# A nanobody against a RelE/StbE family toxin

Target, a type II toxin-antitoxin mRNA interferase from the Patescibacteria group: MRLYFTSHFRRVFKQRCRKNQKLKIKIDRQIDLFQNNISHQSLRVHKLKGERINESAFWIEGNLRIVFVKDKQDLILTDIITHDEY

Starting nanobody: QVQLQESGGGLVQPGGSLRLSCAASGSIALITRRGWYRQAPGKQREPVAISLGRFSPEYAEPVKGRFTISRDNAQNKVYLQMNSLKPEDTAVYYCWLFDLFDDEESWGQGTQVTVSS

Co-folded model of the target and the binder:
């Protein structure tokens, strides 16, 4: 199992965490939990709908989610979105 | 910027064991790749053991079954247990860290391991 970040994910991560160290720490912890157990209940993993049907998301905090795709043994983090963006 | 410091190198006889330690200073994300590279005289630096989180470390073929990498995230340390050492393991061993968020490498200064009669 390998973990990858897209360039888009890195840009959004930097933007959302620029003056928010607590969020950076929470994201780091949730990604660590995800790579160790992608089915962990506290992540609330689910598939997205509509145009993003091939993508899934897991919970960070509040309404914030990380979007990912699983391709064979690769986990690719693609975006950080709010629940309102589903 | 992460600073890495190796320790535990030295002179050991063939068949012996050593445990390398790498202490990291600064703020380290949990989402990092950590590991060990080595460079023998006149050769290029090569990967030895790479920790990919809690599961499925990757080892170079010559060290499989003899070397074990482990992490202590609470103390920001990575270890390399080296058993059944051979003269061909003689090299400078470097601690290595790759931060996936920043896409950046960090290296230690290296610690000499010498396996000789």
């Amino acid at each position: 199992m390998r973990l990858y970040f897209t360039s888009h994910f890195r840009r959004v991560f930097k933007q959302r965490c620029r003056k928010n160290q607590k969020l950076k720490i929470k994201i780091d912890r949730q990604i660590d939990l995800f790579q160790n157990n992608i089915s962990h209940q506290s992540l609330r993993v689910h598939k997205l709908k509509g145009e993003r049907i091939n993508e899934s998301a897991f919970w960070i905090e509040g309404n914030l989610r990380i979007v990912f795709v699983k391709d064979k043994q690769d986990l690719i983090l693609t975006d950080i979105i709010t629940h309102d963006e589903y | 910027q992460v600073q890495l410091q190796e320790s535990g190198g030295g002179l050991v006889q063939p068949g012996g064991s050593l445990r390398l330690s790498c202490a990291a200073s600064g703020s380290i994300a949990l989402i990092t790749r950590r590991g060990w590279y080595r460079q023998a005289p006149g050769k290029q630096r090569e990967p030895v053991a790479i920790s990919l989180g809690r599961f499925s470390p990757e080892y170079a073929e010559p060290v499989k079954g003899r070397f074990t990498i482990s992490r202590d995230n609470a103390q920001n340390k990575v270890y390399l247990q080296m058993n059944s050492l051979k003269p061909e393991d003689t090299a400078v061993y470097y601690c290595w860290l790759f931060d996936l968020f920043d896409d950046e490498e960090s290296w230690g200064q290296g610690t000499q391991v010498t396996v000789s009669s």

The site combined the target's N-terminal M1, strand residues R2, L3 and F5, and helical residues R10, F13, I27, D28, R29, I31, D32, Q35 and N36. Numbering runs sequentially along each chain, with no antibody scheme; both chains have an I31.

All structures and binding effects here were computed rather than measured, and may be mistaken. Each mutant was built on the working design, the best so far, and replaced it only by outscoring it. Swaps always refer to the nanobody.

## The loops facing the helices

The first mutant paired A29->G in CDR1 with D102->M in CDR3, where the old residues only grazed target D28 and K14, respectively. Computed binding went down sharply, and no reliable complex emerged. Such light contacts hardly explain the loss; either swap may have disturbed its loop's shape.

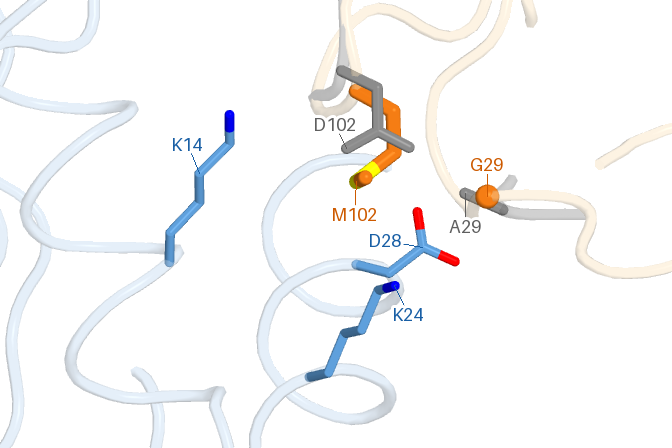
A29->G and D102->M laid onto the earlier pose near target K14, K24 and D28, with old side chains gray, new ones orange and target residues blue. These views use one predicted model apiece and draw its polar contacts as dashes; the discussion ignores those that don't recur across predictions.

Next came R54->T in CDR2 with F101->N in CDR3. The arginine had rested against target N36, and the phenylalanine among target F5, F13, D28 and I31. The pair was predicted to be very harmful, leaving the nanobody's placement uncertain. Taking a ring out of a largely hydrophobic pocket was the likelier cause, though the swaps were not separated.

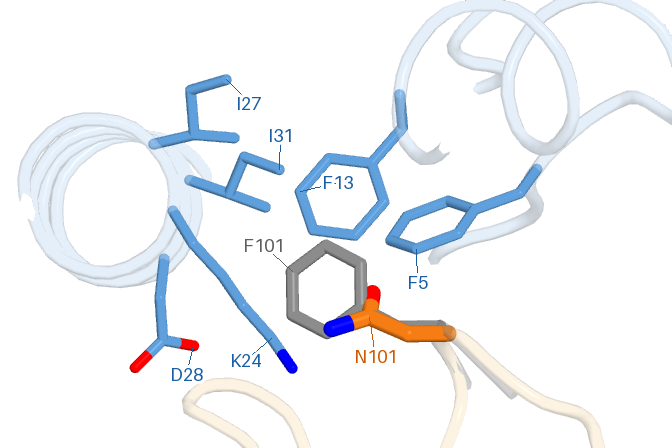
F101->N superimposed on the earlier pose, among target F5, F13, D28 and I31.

D103->Y replaced a CDR3 aspartate lying against target R10. This mutant scored far below the working design and had no dependable binding mode. A small acid probably complemented the arginine in a way that a bulky, neutral ring could not.

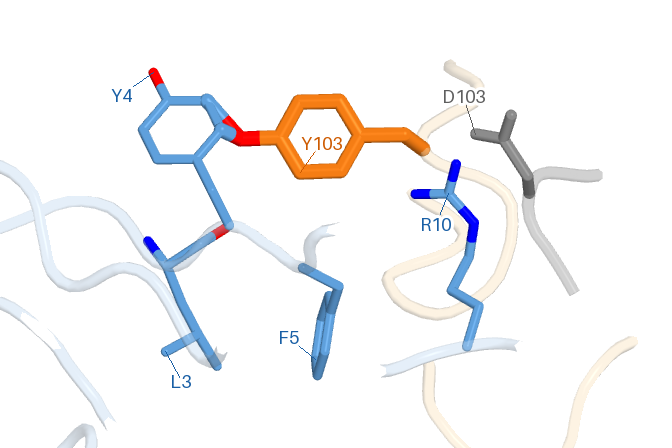
D103->Y beside target F5 and R10.

L30->N altered a CDR1 leucine that lay across target D28, R29 and D32 while hydrogen-bonding to D28 through its backbone. The swap was computed to be strongly unfavorable, with no settled pose. Although those neighbors are charged, leucine presumably covered the carbon portions of their side chains better than asparagine could.

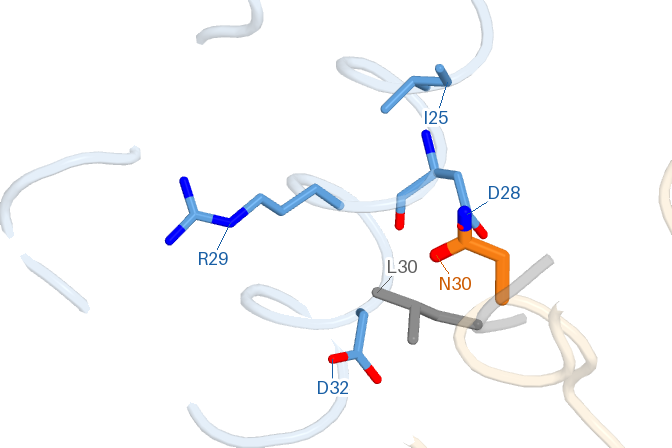
L30->N placed on the earlier pose, against target D28, R29 and D32.

## The hydrophobic patch and its borders

F101->Y added a hydroxyl to the ring sitting among target F5, F13, D28 and I31. Computed binding went up, and this became the working design. Tyrosine kept those contacts and gained a hydrogen bond to D28, apparently satisfying both the pocket's greasy walls and its acidic edge.

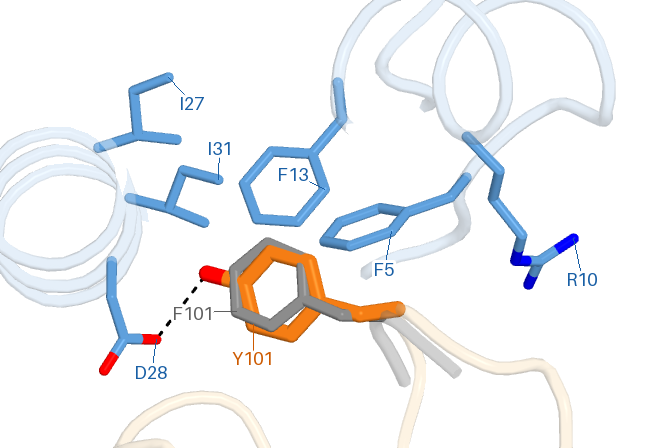
F101->Y among target F5, F13, D28 and I31.

L100->T was then combined with D103->Y. The CDR3 leucine had touched target L3 and F5, with a backbone hydrogen bond to R10, while the aspartate now formed a salt bridge to R10. The prediction was severely unfavorable, and the complex could not be modelled with confidence. D103->Y had already done comparable damage alone, so little could be learned about threonine.

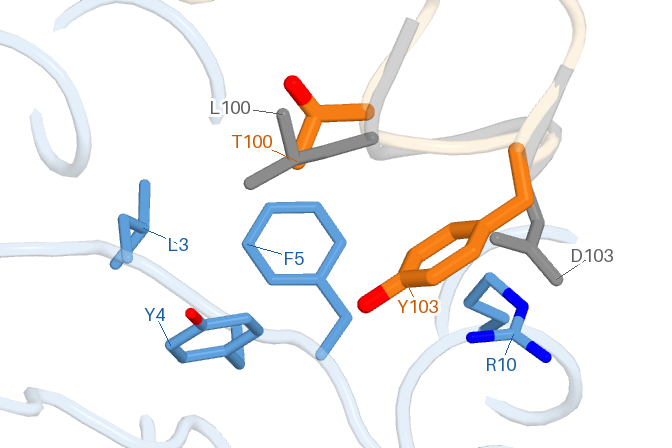
L100->T and D103->Y near target L3, F5 and R10.

L30->P revisited the leucine spanning target D28, R29 and D32. Computed binding fell steeply, without a credible pose. Proline has less reach, restricts the loop and lacks an amide hydrogen, which could have cost both the packing and the backbone bond to D28.

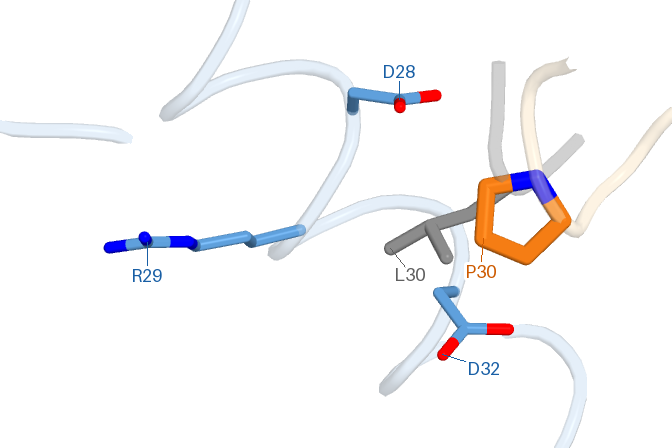
L30->P beside target D28, R29 and D32.

Next door, I31->H changed an isoleucine nestled against target L3, F5, I31, D32 and Q35, its backbone bonded to D28. This was predicted to be highly harmful, and no clear docking arrangement remained. A flat, polar imidazole was probably a poor substitute for branched hydrocarbon on this patch.

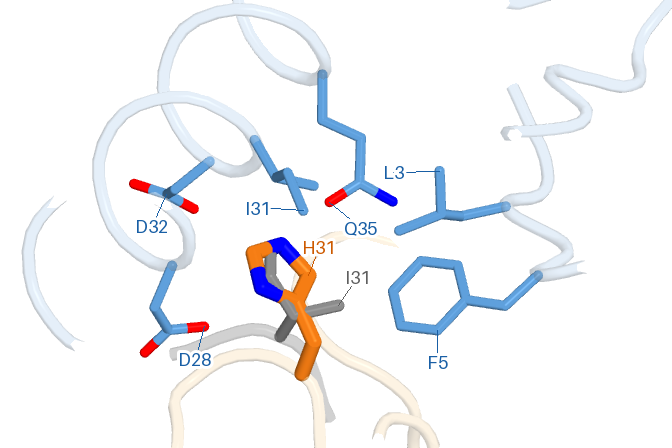
Nanobody I31->H near target L3, F5, I31, D32 and Q35.

F55->L and Y101->W came together. The CDR2 phenylalanine had leaned on target M1, and the tyrosine had filled the pocket and bonded to D28. The mutant scored below the working design. Tryptophan retained target F5, F13 and I31 and reached F9, but lost D28. Nanobody L55 met target Q35, and nanobody R54 gained a salt bridge to D32. Meanwhile, nanobody I31, L100 and D103 lost their packing against target Q35, L3 and R10, respectively. The larger ring may have displaced CDR3, though neither swap was isolated.

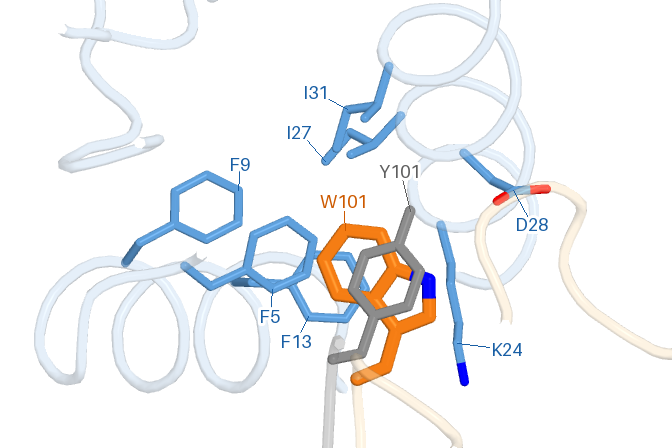
Y101->W among target F5, F9, F13, D28 and I31.

Y101->N put a small amide in place of the ring that touched target F5, F13 and I31 and bonded to D28. Computed binding dropped a long way, and the pose became unreliable. Asparagine can donate hydrogen bonds too, but was probably too short and polar to fill the pocket.

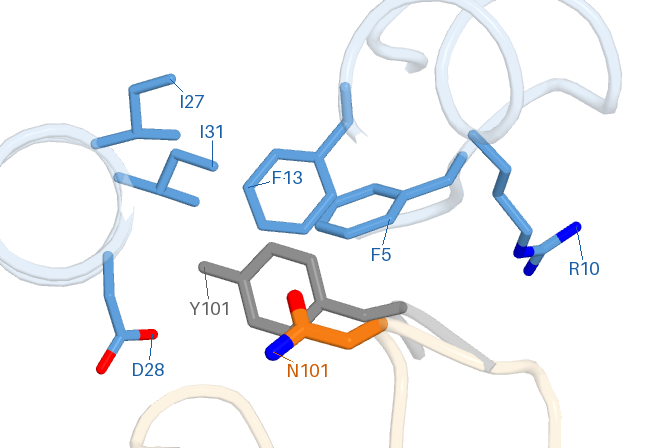
Y101->N overlaid on the earlier pose, with target F5, F13, D28 and I31.

## Between the N-terminus and the pocket

F55->T exchanged the ring resting on target M1 for a small polar side chain. The swap was predicted to be helpful and was carried forward. Threonine only brushed target Q35 and N36, and nanobody I31 lost its contact with Q35, but nanobody R54 gained a salt bridge to target D32. That bridge had also appeared in the F55->L mutant, suggesting that removing the ring let CDR2 settle toward the helix.

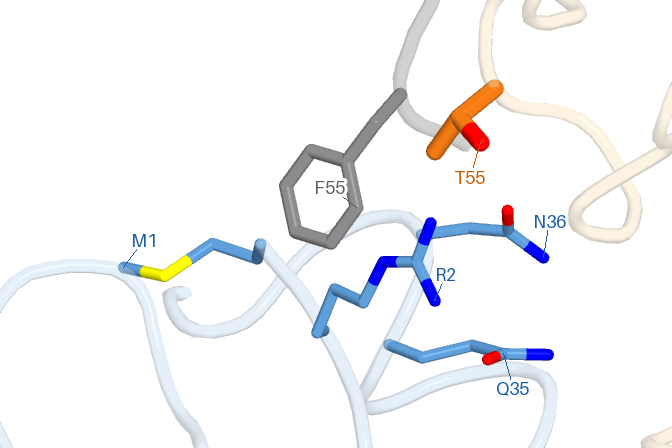
F55->T with target M1, R2, Q35 and N36.

L30->F with Y101->I changed both the leucine over target D28, R29 and D32 and the tyrosine in the F5/F13 pocket. The pair scored far lower, with no trustworthy complex. Both positions stayed hydrophobic, so shape or the missing hydroxyl may have mattered, at one site or both.

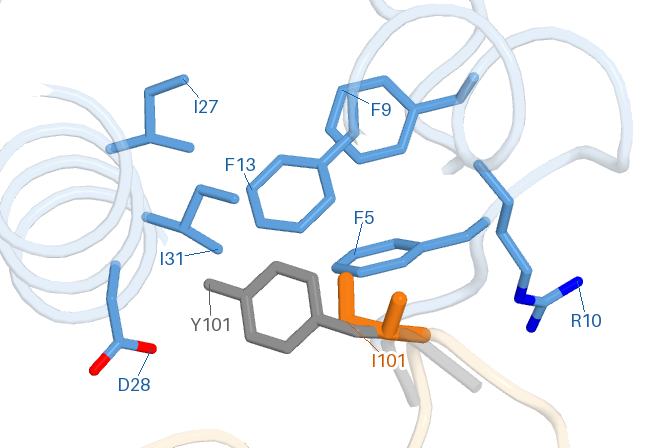
Y101->I set onto the earlier pose, among target F5, F13, D28 and I31.

A29->R was joined by E58->D in CDR2. The alanine had skimmed target D28, and the glutamate had formed a salt bridge with R2. Together they were computed to be very unfavorable, and the binding mode was left unresolved. Aspartate may have fallen short of R2, or arginine may have crowded CDR1.

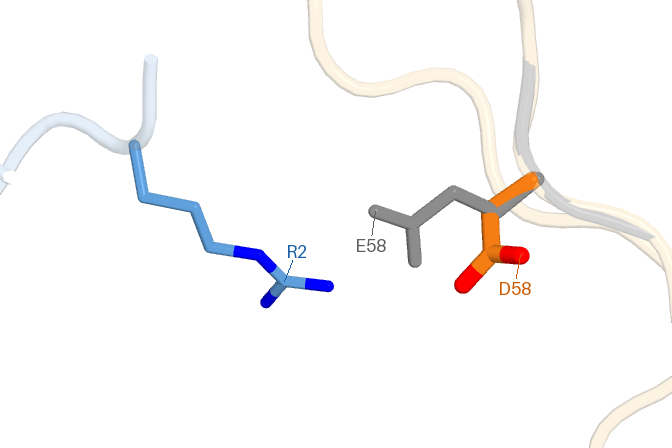
E58->D laid onto the earlier pose, opposite target R2.

Y101->R brought a positive charge to the position that contacted target F5, F13 and I31 and bonded to D28. Computed binding went down heavily, with no convincing pose. Any attraction to D28 was presumably outweighed by losing the ring and putting a charge among hydrophobic residues.

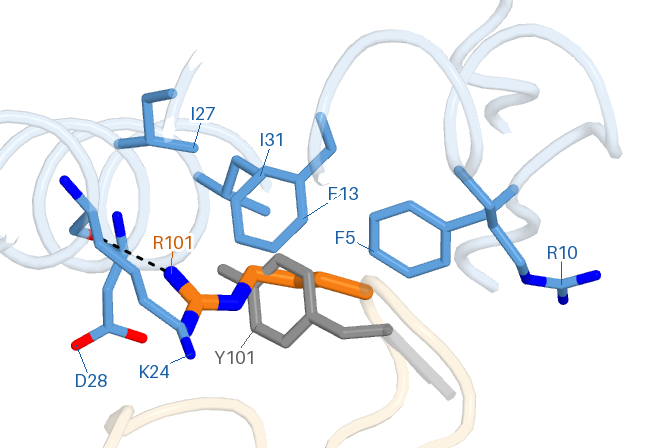
Y101->R near target F5, F13, D28 and I31.

L30->R and Y101->V again replaced the leucine along target D28, R29 and D32 and the pocket tyrosine. The predicted harm was large, and the nanobody found no definite position. Valine likely underfilled the pocket, while arginine would have faced target R29 as well as the acids; either could have been responsible.

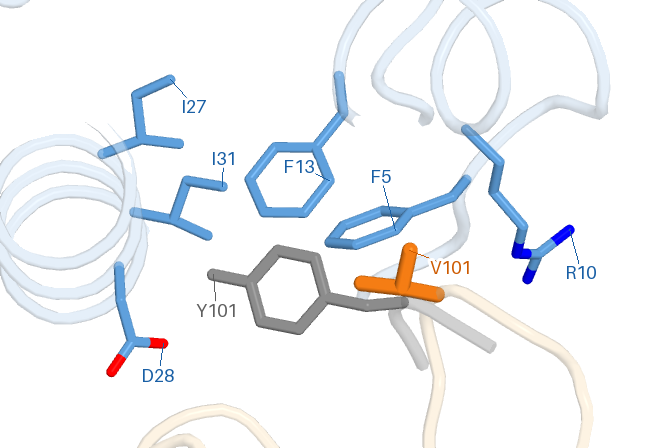
Y101->V superimposed on the earlier pose, with target F5, F13, D28 and I31.

A29->T accompanied Y101->P, altering the alanine at the fringe of target D28 and the tyrosine bonded to it. This mutant scored well below the working design, and its placement was doubtful. Proline removed the ring and constrained CDR3, plausibly enough to explain the result whatever threonine did.

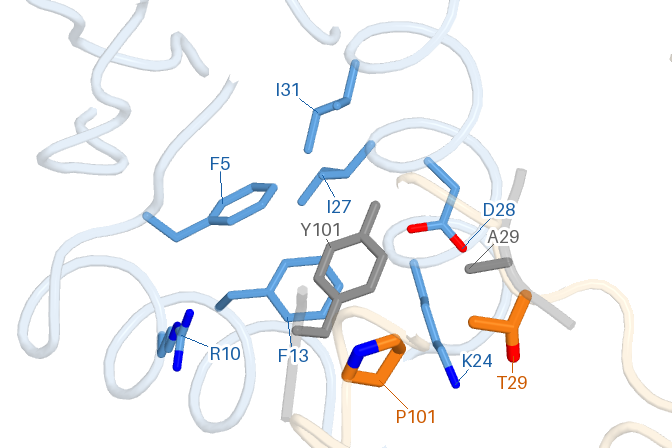
Y101->P and A29->T near target F5, F13, D28 and I31.

## The strand and the polar rim

E58->W and L100->Y replaced the glutamate paired with target R2 and the leucine against L3 and F5. Computed binding went down. Tryptophan made no lasting target contact. Tyrosine kept leucine's packing and backbone bond to R10, and added a hydrogen bond to the target L3 backbone, while nanobody R33 lost its own bond there. Since the bond to L3 merely changed hands, the missing salt bridge was a plausible cause.

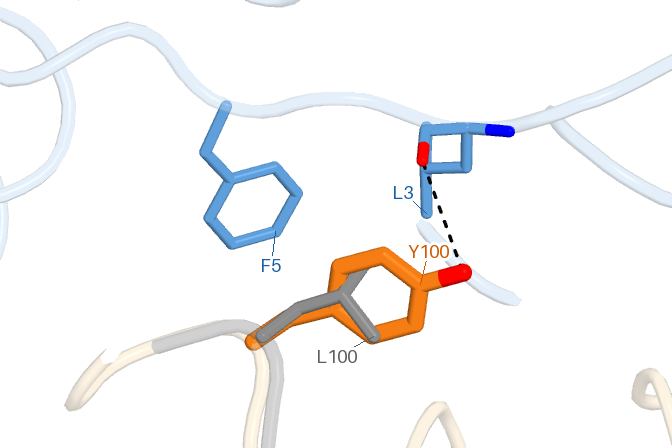
L100->Y against target L3 and F5.

R33->Y in CDR1 was tried with L100->H. The arginine had bonded to the target L3 backbone but sat near the like-charged R2; the leucine had touched L3 and F5. The combination was computed to be favorable and became the working design. Both new residues hydrogen-bonded to the L3 backbone. Y33 also bonded to target Q35, H100 preserved leucine's packing and backbone bond to R10, and nanobody I31 gained contact with target L3. Relieved repulsion and fuller bonding to the strand probably helped, though the credit could not be divided.

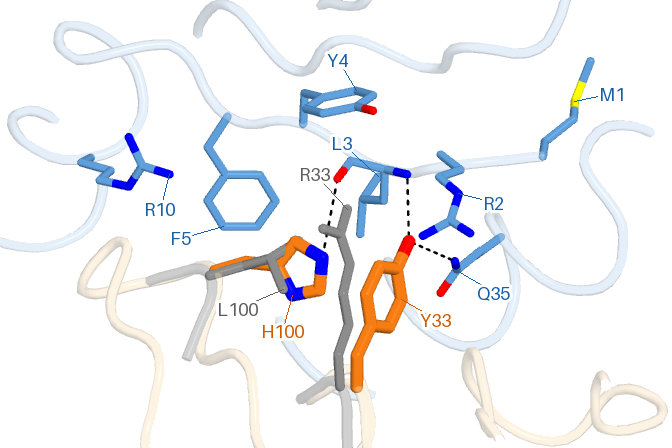
R33->Y and L100->H around target R2, L3, F5, R10 and Q35.

G53->S in CDR2 and F98->Y in CDR3 each introduced a hydroxyl. The glycine had been just within reach of target N36, and the phenylalanine had no consistent target contact. This mutant scored above the working design, and both swaps were kept. S53 lay against target Q35 and bonded to N36, while Y98 bonded to R10. Nanobody T55 also gained a hydrogen bond to N36, and L52 met target R2. Together, the swaps seemed to engage the polar rim with little added bulk.

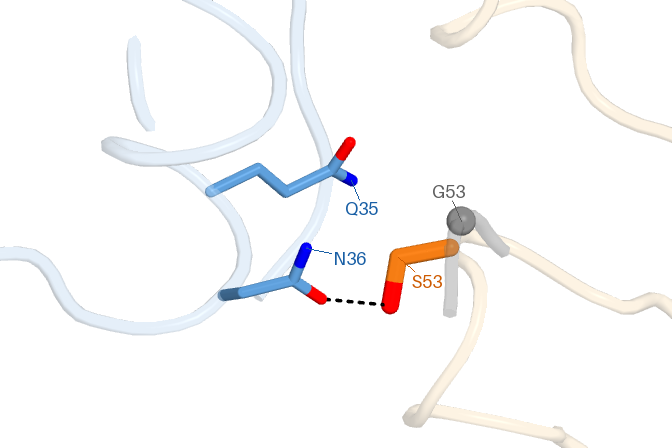
G53->S beside target Q35 and N36.

## What this target wants

That mutant was the best overall. It carried R33->Y, G53->S, F55->T, F98->Y, L100->H and F101->Y, had a confidently modelled interface, and scored far above the starting nanobody in predicted binding.

Final nanobody: QVQLQESGGGLVQPGGSLRLSCAASGSIALITYRGWYRQAPGKQREPVAISLSRTSPEYAEPVKGRFTISRDNAQNKVYLQMNSLKPEDTAVYYCWLYDHYDDEESWGQGTQVTVSS

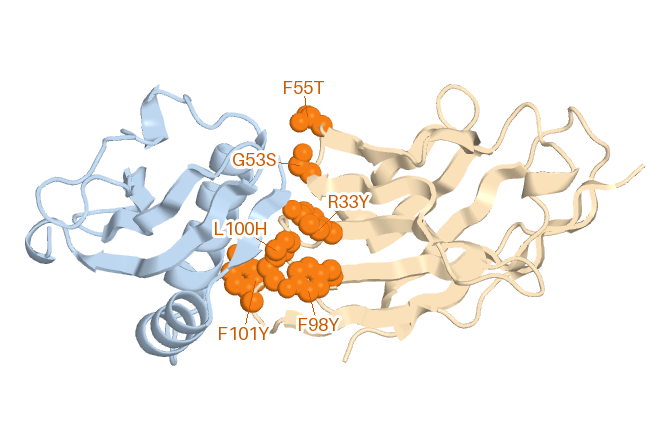
The final complex, with the target pale blue, the nanobody pale orange and side chains that differ from the start as orange spheres.

The predictions favored a well-fitted hydrophobic core. Nanobody position 101 did best with tyrosine, its ring against target F5, F13 and I31 and its hydroxyl available to D28. Nanobody L30 and I31 supplied aliphatic cover for the helix and the L3/F5 patch, with the L30 backbone bonding to D28.

Around that core, they favored neutral hydrogen-bonding side chains: nanobody Y33 and H100 toward the target L3 backbone, S53 and T55 toward N36, and Y98 toward R10. Most of these arrived in pairs, so their individual value remained uncertain. Charges were complementary, with nanobody E58 facing target R2, D103 facing R10, and R54 facing D32.

The predictions argued against nonaromatic residues at nanobody position 101, asparagine or proline at 30, histidine at 31 and tyrosine at 103. More tentatively, they discouraged tryptophan at 101, a large ring at 55, a positive charge beside target R2, and giving up the glutamate that paired with it.